# Editing an antibody against a bacterial DUF2019 protein

The target is a bacterial protein containing a DUF2019 domain.

Target sequence: MTIDEIKIAYRMHATAHGKATMTGDYKAANRSHDELVALVPVMRSFGEAGTAALRELTEDADEAVVCWSATHLLASDEGKALGALEPLARKPGPIGFNAKMVIQQWKKGELPLP

The site is mostly helical. One stretch, from H17 to A38, carries Y26 and the charged K27, R31, D34 and E35. Beside it lies a largely nonpolar surface including W68, F97, M101, V102 and P112.

The binder is an antibody Fv: VH: DVQLQESGPGLVKPSQSLSLTCSVTGYLITLFHGWNWIRQFPGNKLEWMGYIAFDGDTDYNPSLKNRVSITRDTSKNQFFLKLNSVTAEDTARYYCTRLSGRNAYWGQGTLVTVSA VL: DIVMTQSQKFMSTSVGDRVSITCKASQNLDKYLAWYQQKPGQSPKLLIYSASNRHTGVPDRFTGSGSGTDFTLTINNMKSEDLADYFCQQDLENRDTFGAGTKLELK

Folding the sequences together gives this model.
């Protein structure tokens, strides 16, 4: 896969996870989760180009895309990742809850990342 | 790696409540994913009982709705099954699981026998 | 509920055989169908997700096929360690439903 194809797939799965979470479709959410996690090693294999792709995704209009990409960016660019997560963590709903839990666990050193 | 482990009493008397614990390691039950209870009857039939989502939202099998509840303790990374008013027909091996997608994680299962 | 039917409860087979286990859904699942293997005393283990994708570490002698309502798990060059119960699971709706299982036995 090219880096552009990976960004498209990542955005698609993150958007799908957000929609599934909002509608209580846990099977679709869990499927989308696994697809996103599977993309992380592939993105990492591109080195800095993969990191740059995650940075771009943190500026997406879809808050689920921002939450997911910022989560996966934490180990590579903590400042950018937290800058994207903190505004989300103040919002109600499941995406805000995810962002809050991600920040909390990252600060404890307990966040499970792929 | 993600691992799930069921624990609780193996013998429950009729009309009482069955209570089980799922202890999760390798992932947080509050992050992104949903988690299930599934039971397997003698004769191997599998039945989904319900789930708890990462934000605490729950859904239950309608055939069990009035008897089943799923709760959690996020500080221990555990989620729980309670099944009220049990009968011998609730005798089964109970699994906690994380399913759907590229991976499936099942605990080893715990046998619960409902008998006087 | 989505009813999952595995019409063969038992299948007699020999090492080296090609074995096909069928599963029929009462509703269109598209490709949202999983196959599990369960050996005595063990929990089910994922073999195939989304009808045709092998889970990591599953030997390539296991293949899944089908879409919609009709699905097949095929074991090529059957081995003694493949003797187990096999279950299909609809993976479309939250309320999981499973086939009753197919047990592979030696002739």
């Amino acid at each position: 896969m090219t880096i552009d194809e990976i960004k498209i797939a990542y955005r698609m799965h993150a958007t799908a996870h957000g929609k599934a979470t909002m509608t209580g479709d846990y099977k679709a959410a869990n499927r989308s989760h696994d697809e996103l996690v599977a993309l992380v090693p592939v993105m990492r294999s591109f080195g800095e180009a993969g990191t740059a792709a995650l940075r771009e995704l943190t500026e997406d209009a879809d808050e689920a895309v921002v939450c997911w990409s910022a989560t996966h960016l934490l180990a590579s660019d903590e400042g950018k990742a937290l800058g994207a997560l903190e505004p989300l963590a103040r919002k109600p709903g499941p995406i805000g809850f995810n962002a809050k839990m991600v920040i909390q666990q990252w600060k404890k050193g307990e966040l499970p990342l792929p | 790696d993600v691992q799930l482990q069921e624990s609780g009493p193996g013998l429950v008397k009729p009309s009482q409540s069955l209570s089980l614990t799922c202890s999760v390691t390798g992932y947080l039950i509050t992050l992104f994913h949903g988690w299930n209870w599934i039971r397997q009857f003698p004769g191997n039939k599998l039945e989904w009982m319900g789930y708890i989502a990462f934000d605490g939202d729950t859904d239950y099998n309608p055939s069990l709705k009035n008897r089943v509840s799923i709760t959690r303790d996020t500080s221990k990374n555990q989620f729980f099954l309670k099944l009220n008013s049990v009968t011998a027909e609730d005798t089964a091996r109970y699994y906690c699981t994380r399913l759907s997608g590229r991976n499936a994680y099942w605990g080893q299962g715990t046998l619960v026998t409902v008998s006087a | 509920d989505i009813v999952m039917t595995q019409s063969q409860k038992f299948m007699s087979t020999s090492v080296g055989d090609r074995v096909s286990i069928t599963c029929k859904a009462s509703q269109n699942l598209d490709k949202y169908l999983a196959w599990y293997q369960q050996k005595p005393g063990q929990s089910p283990k994922l073999l195939i997700y989304s009808a045709s994708n092998r889970h990591t570490g599953v030997p390539d002698r296991f293949t899944g096929s089908g879409s919609g309502t009709d699905f097949t798990l095929t074991i090529n060059n059957m081995k003694s360690e493949d003797l187990a119960d096999y279950f299909c699971q609809q993976d479309l709706e939250n309320r999981d439903t499973f086939g009753a299982g197919t047990k592979l036995e030696l002739k």

Binder residues take the prefix H: (heavy chain) or L: (light chain), numbered sequentially along each chain; target residues have no prefix. Each variant is compared with the baseline, the best design so far. All structures and outcomes here are computational predictions from a structural model, plausible but not measured in any experiment.

## H:H33→Y/L:Y32→E

Problem: What do tyrosine in CDR-H1 and glutamate in CDR-L1 do together?

Solution: The modelled interface improves, and this variant becomes the baseline. H:Y33 still lies against N30 and H33, but hydrogen-bonds to D34 instead of N30. L:E32 replaces simple packing against R31 with a salt bridge. Either edit could be responsible.

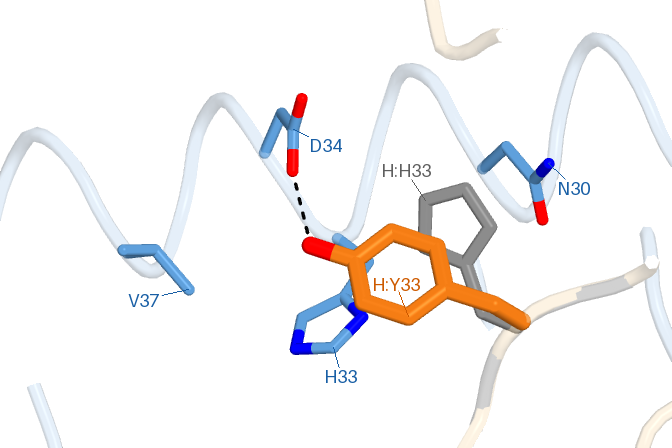
H:H33→Y near N30, H33 and D34, with the old side chain gray, the new one orange and target residues blue. Here and below, any dashes link polar atoms that lie close in one sampled model; the description keeps to bonds found in a majority of the models.

## L:D91→N

Problem: Does this CDR-L3 position need its charge?

Solution: The model sees little difference, so the baseline stays. Asparagine keeps the backbone hydrogen bond to R31 but loses the salt bridge to K27. L:D96 also pairs with that lysine, which may cushion the loss.

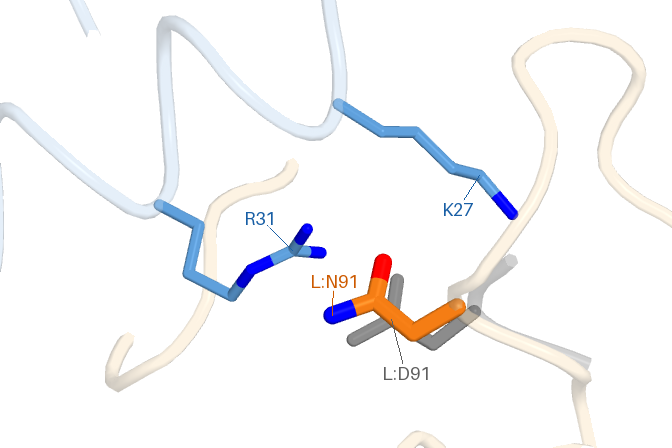
L:D91→N beside K27 and R31.

## H:G34→Y

Problem: What happens when a CDR-H1 glycine gains an aromatic side chain?

Solution: By the model, this variant is far more likely to bind, and it becomes the baseline. The backbone hydrogen bond to N30 survives, while the new ring settles against G24, Y26 and A29, apparently filling space that glycine leaves empty.

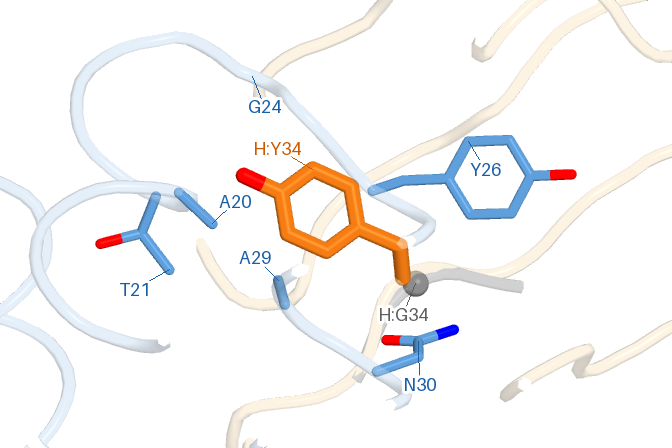
H:G34→Y with G24, Y26, A29 and N30.

## H:L28→E

Problem: How does an acid compare with this CDR-H1 leucine?

Solution: The modelled interface deteriorates sharply. Leucine rests against Q105, whereas with glutamate the model cannot place the antibody reliably. Repulsion from nearby E110 is possible, but the contacts do not establish a cause.

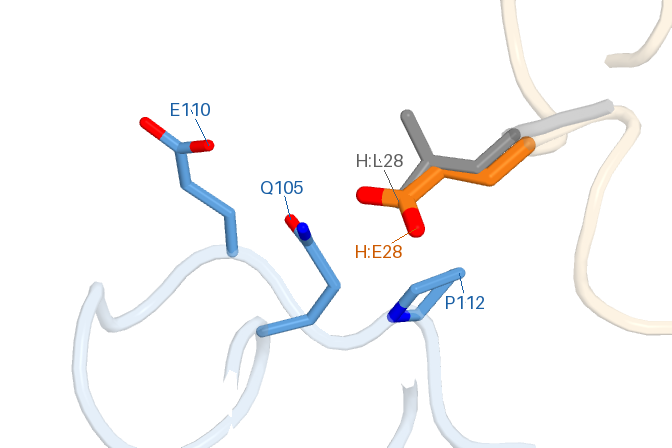
H:L28→E laid onto the baseline pose, near Q105, E110 and P112.

## H:F32→R/H:R98→T

Problem: What follows from adding arginine to CDR-H1 while removing one from CDR-H3?

Solution: Binding becomes much less likely, by the model. H:F32 nestles among H17, H33, W68, N98 and V102; arginine hydrogen-bonds to N30 and H33 but abandons most of that pocket. H:R98 only grazes N30, and threonine makes no lasting contact. The vacated pocket is the likelier cause, though the edits are not separated.

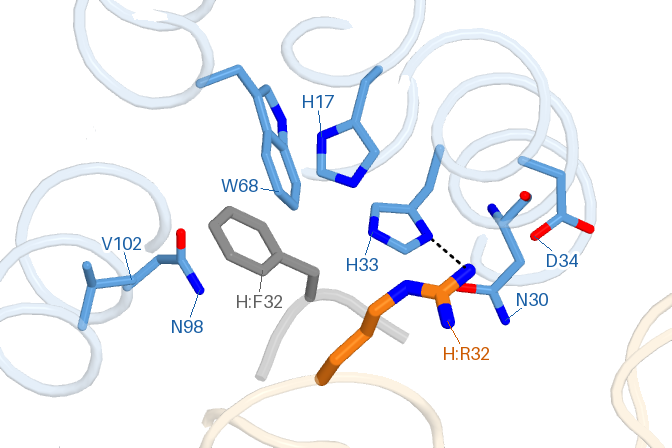
H:F32→R with H17, N30, H33, W68, N98 and V102.

## H:Y34→W/L:D96→Y

Problem: How do bulkier residues fare in CDR-H1 and CDR-L3?

Solution: The modelled interface deteriorates badly, leaving no dependable pose. Tryptophan may crowd the space H:Y34 fills, and replacing L:D96 removes an acid that hydrogen-bonds to Y26 and pairs with K27. Either could explain the result.

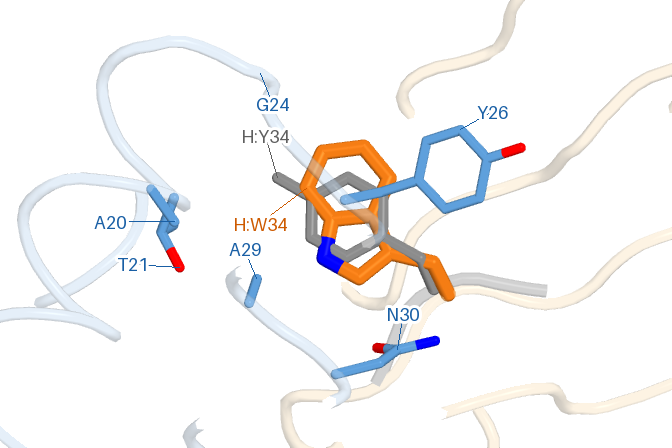
H:Y34→W near G24, Y26, A29 and N30.

## H:F32→L/H:D55→Y

Problem: What if CDR-H1 loses a ring and CDR-H2 gains one?

Solution: This variant is less likely to bind, by the model. Leucine keeps H33, W68 and N98 but loses H17 and V102. H:Y55 retains aspartate's contact with F97, adds T21 and P94, and hydrogen-bonds to the T21 backbone. The loss at H:32 seems to outweigh those gains.

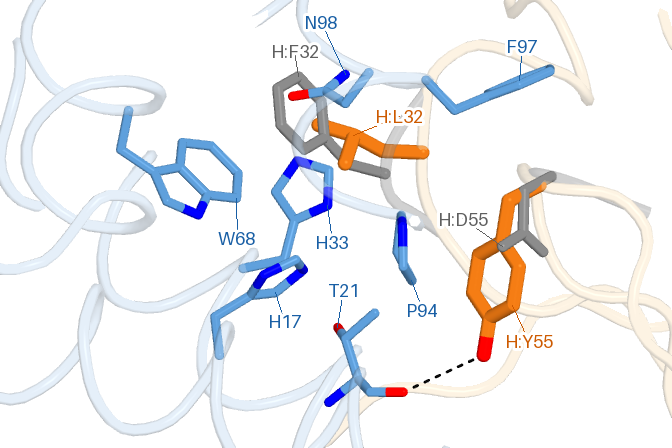
H:F32→L/H:D55→Y with H17, T21, W68, P94 and F97.

## H:Y51→A/H:S100→W

Problem: What comes of shrinking a CDR-H2 residue and enlarging one in CDR-H3?

Solution: The model rates binding as far less likely and finds no convincing pose. Alanine cannot reproduce H:Y51's packing on Y26 or its hydrogen bond to the G24 backbone. Tryptophan may be too large where H:S100 sits against N30 and hydrogen-bonds to D34.

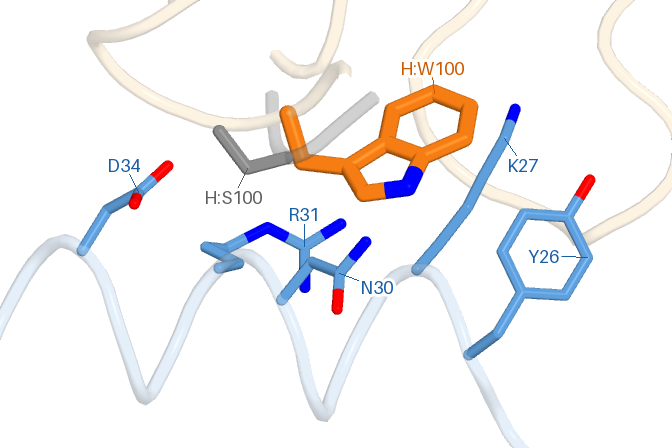
H:S100→W near N30, R31 and D34.

## H:F54→Q

Problem: Can a polar amide stand in for this CDR-H2 phenylalanine?

Solution: The modelled interface deteriorates markedly. Phenylalanine spans T21, P94, F97 and N98, while glutamine reaches only F97. This patch appears to need a broad nonpolar face.

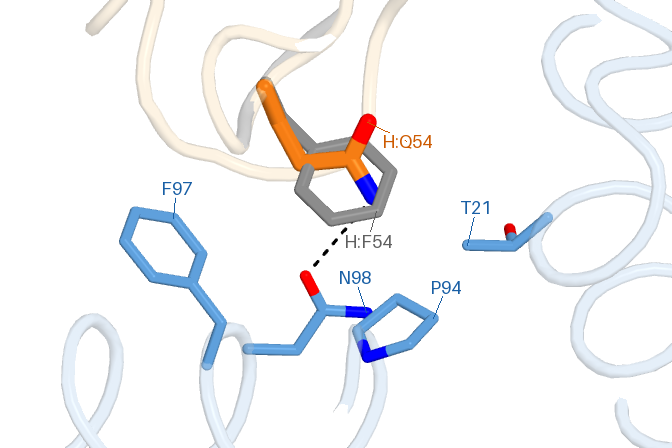
H:F54→Q with T21, P94, F97 and N98.

## H:Y34→R

Problem: How does a long, basic side chain behave here in CDR-H1?

Solution: By the model, binding is much less likely. Arginine still touches Y26 but gives up G24, A29 and the backbone hydrogen bond to N30. It also brings positive charge close to K27, which probably compounds the lost packing.

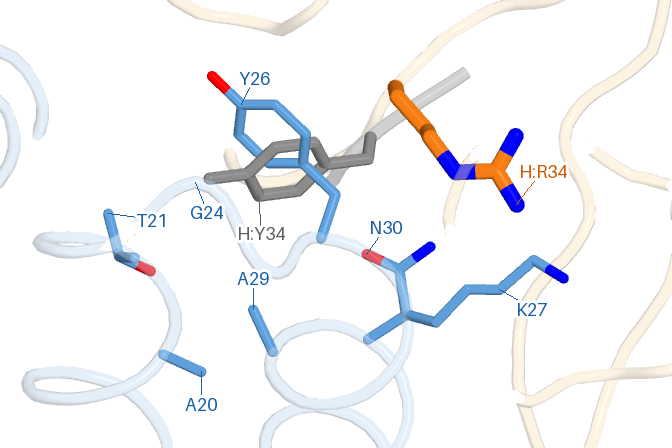
H:Y34→R with G24, Y26, K27, A29 and N30.

## H:L31→T/H:Y33→H

Problem: What does threonine in CDR-H1 do alongside the original histidine?

Solution: The modelled interface suffers a large deterioration. H:L31 lies against M101, V102, L111 and P112, and H:Y33 against N30, H33 and D34; neither replacement holds a stable contact. Since histidine engages the target in the starting design, suspicion falls on the shorter, more polar threonine.

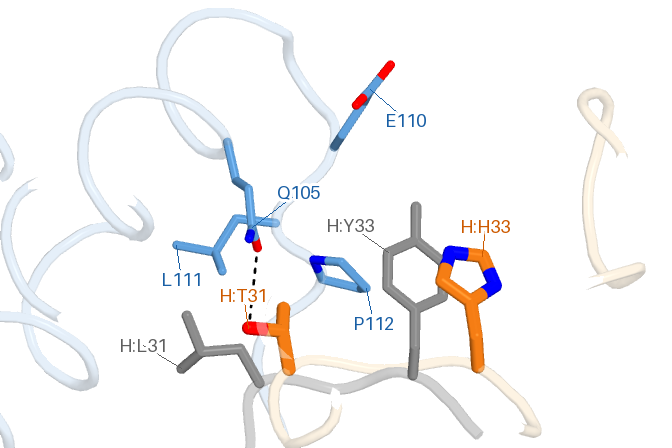
H:L31→T/H:Y33→H, with the old binder laid onto the new pose, near Q105, L111 and P112.

## H:L28→H/H:Y34→R

Problem: How do histidine and arginine combine in CDR-H1?

Solution: The pair is far less likely to bind, by the model. Histidine preserves leucine's contact with Q105, while arginine again loses G24 and A29 and approaches K27. H:Y34→R causes a large drop alone, so this says little about histidine.

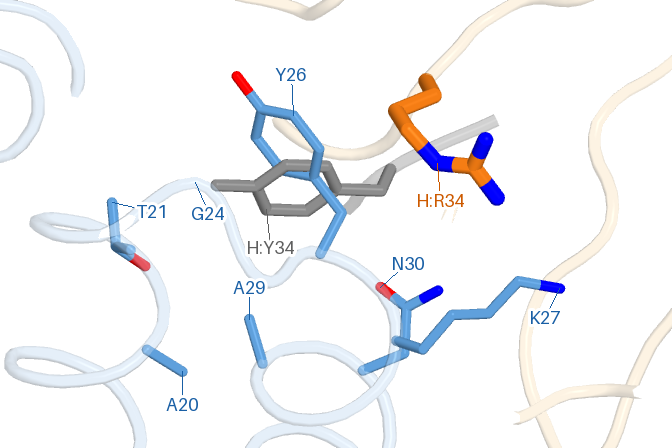
H:Y34→R near Y26, K27 and N30.

## H:S100→D/L:L92→I

Problem: What is the effect of an acid in CDR-H3 and a leucine isomer in CDR-L3?

Solution: The modelled interface deteriorates severely, and the pose becomes uncertain. H:S100 hydrogen-bonds to D34, so aspartate would plausibly set two negative charges together. L:L92 merely brushes K27, though its edit cannot be ruled out.

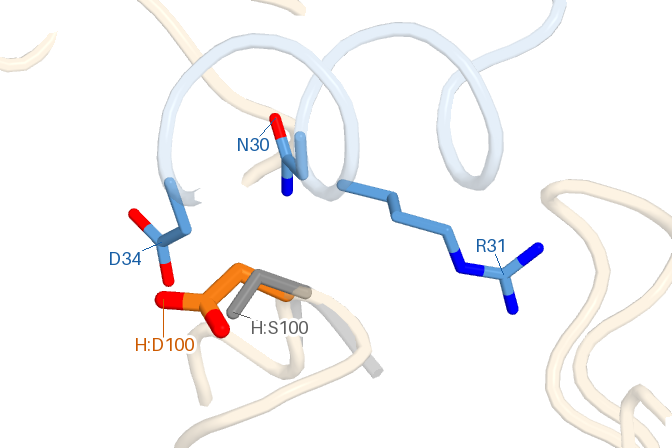
H:S100→D laid onto the baseline pose, beside N30, R31 and D34.

## H:F32→I

Problem: Is a branched aliphatic residue equivalent to this CDR-H1 ring?

Solution: The model makes binding much less likely. Isoleucine touches H33 and W68 but loses N98, V102 and H17, including the backbone hydrogen bond. Being nonpolar is apparently not enough; the pocket seems to favor phenylalanine's reach and flat shape.

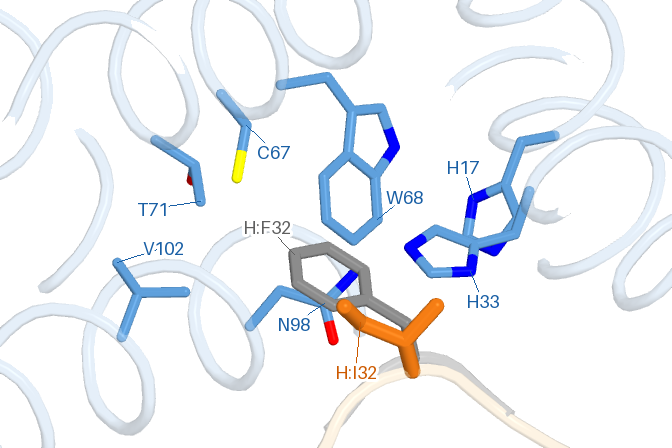
H:F32→I with H17, H33, W68, N98 and V102.

## H:Y51→W

Problem: Does one aromatic serve like another at this CDR-H2 position?

Solution: The modelled interface deteriorates greatly. The pose shifts, and tryptophan keeps neither the packing on Y26 nor the hydrogen bond to the G24 backbone. Tyrosine's size and hydroxyl may both matter.

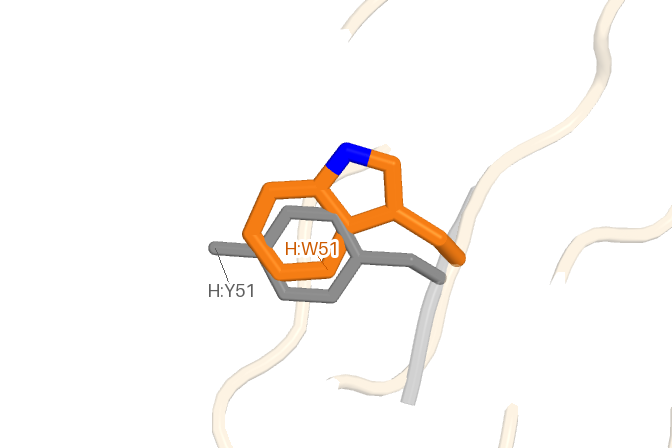
H:Y51→W, with the old binder laid onto the new pose and no target residue close enough to draw.

## H:L31→G

Problem: What happens without this CDR-H1 side chain?

Solution: Binding is far less likely, by the model, which settles on no trustworthy pose. Glycine cannot cover the nonpolar patch of M101, V102, L111 and P112, and may also loosen the loop.

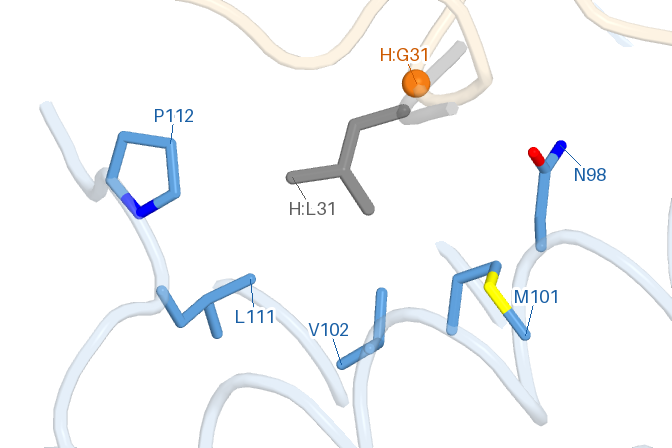
H:L31→G laid onto the baseline pose, near M101, V102, L111 and P112.

## H:Y33→T/H:D55→Y

Problem: How does threonine in CDR-H1 pair with tyrosine in CDR-H2?

Solution: The modelled interface improves, making this the new baseline. Threonine keeps N30 and H33 but gives up D34. H:Y55 again hydrogen-bonds to the T21 backbone and covers P94 as well as F97, this time with H:F32 intact. That added contact is a plausible source of the gain, although neither edit is tested alone.

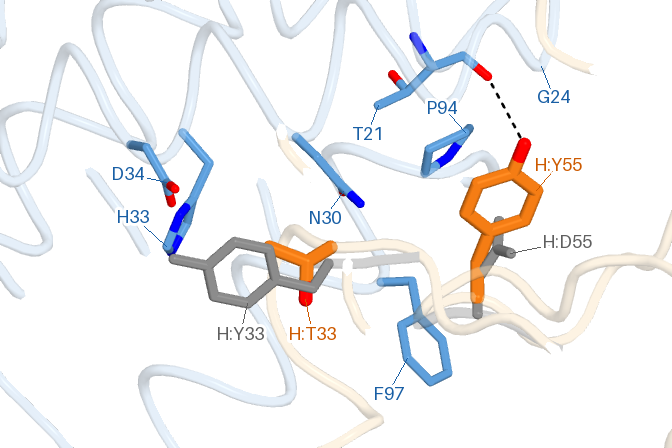
H:Y33→T/H:D55→Y with T21, N30, H33, D34, P94 and F97.

## H:H33→T/H:G34→Y/H:D55→Y/L:Y32→E

These edits make up the best design overall. Its predicted interface is confident, and by the model it is far more likely to bind than the starting antibody.

Final sequences: VH: DVQLQESGPGLVKPSQSLSLTCSVTGYLITLFTYWNWIRQFPGNKLEWMGYIAFYGDTDYNPSLKNRVSITRDTSKNQFFLKLNSVTAEDTARYYCTRLSGRNAYWGQGTLVTVSA VL: DIVMTQSQKFMSTSVGDRVSITCKASQNLDKELAWYQQKPGQSPKLLIYSASNRHTGVPDRFTGSGSGTDFTLTINNMKSEDLADYFCQQDLENRDTFGAGTKLELK

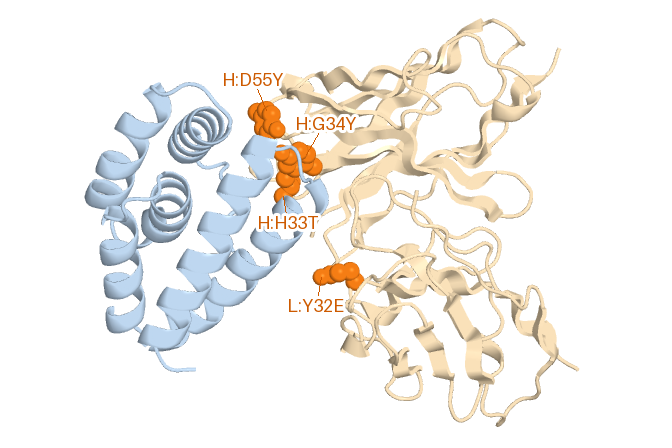
The final complex, with the target pale blue, the binder pale orange and side chains that differ from the start as orange spheres.

## What this target wants

The predictions favor well-fitted nonpolar and aromatic side chains on the heavy chain: leucine at H:31 against M101 and V102, phenylalanine at H:32 in the W68 pocket, phenylalanine at H:54 over T21 and P94, and tyrosines at H:34 and H:51 around G24 and Y26. Leucine at H:28 is also worth keeping.

Evidence from paired edits more tentatively supports threonine at H:33, tyrosine at H:55, a small serine at H:100 beside D34, and acids at L:32 and L:96 facing R31 and K27. The charge at L:91 appears dispensable.

The model argues against shrinking the side chains at H:31 and H:32, or introducing glutamine at H:54, tryptophan at H:51 or glutamate at H:28. It also disfavors positive charge at H:34 near K27 and, probably, negative charge at H:100 near D34.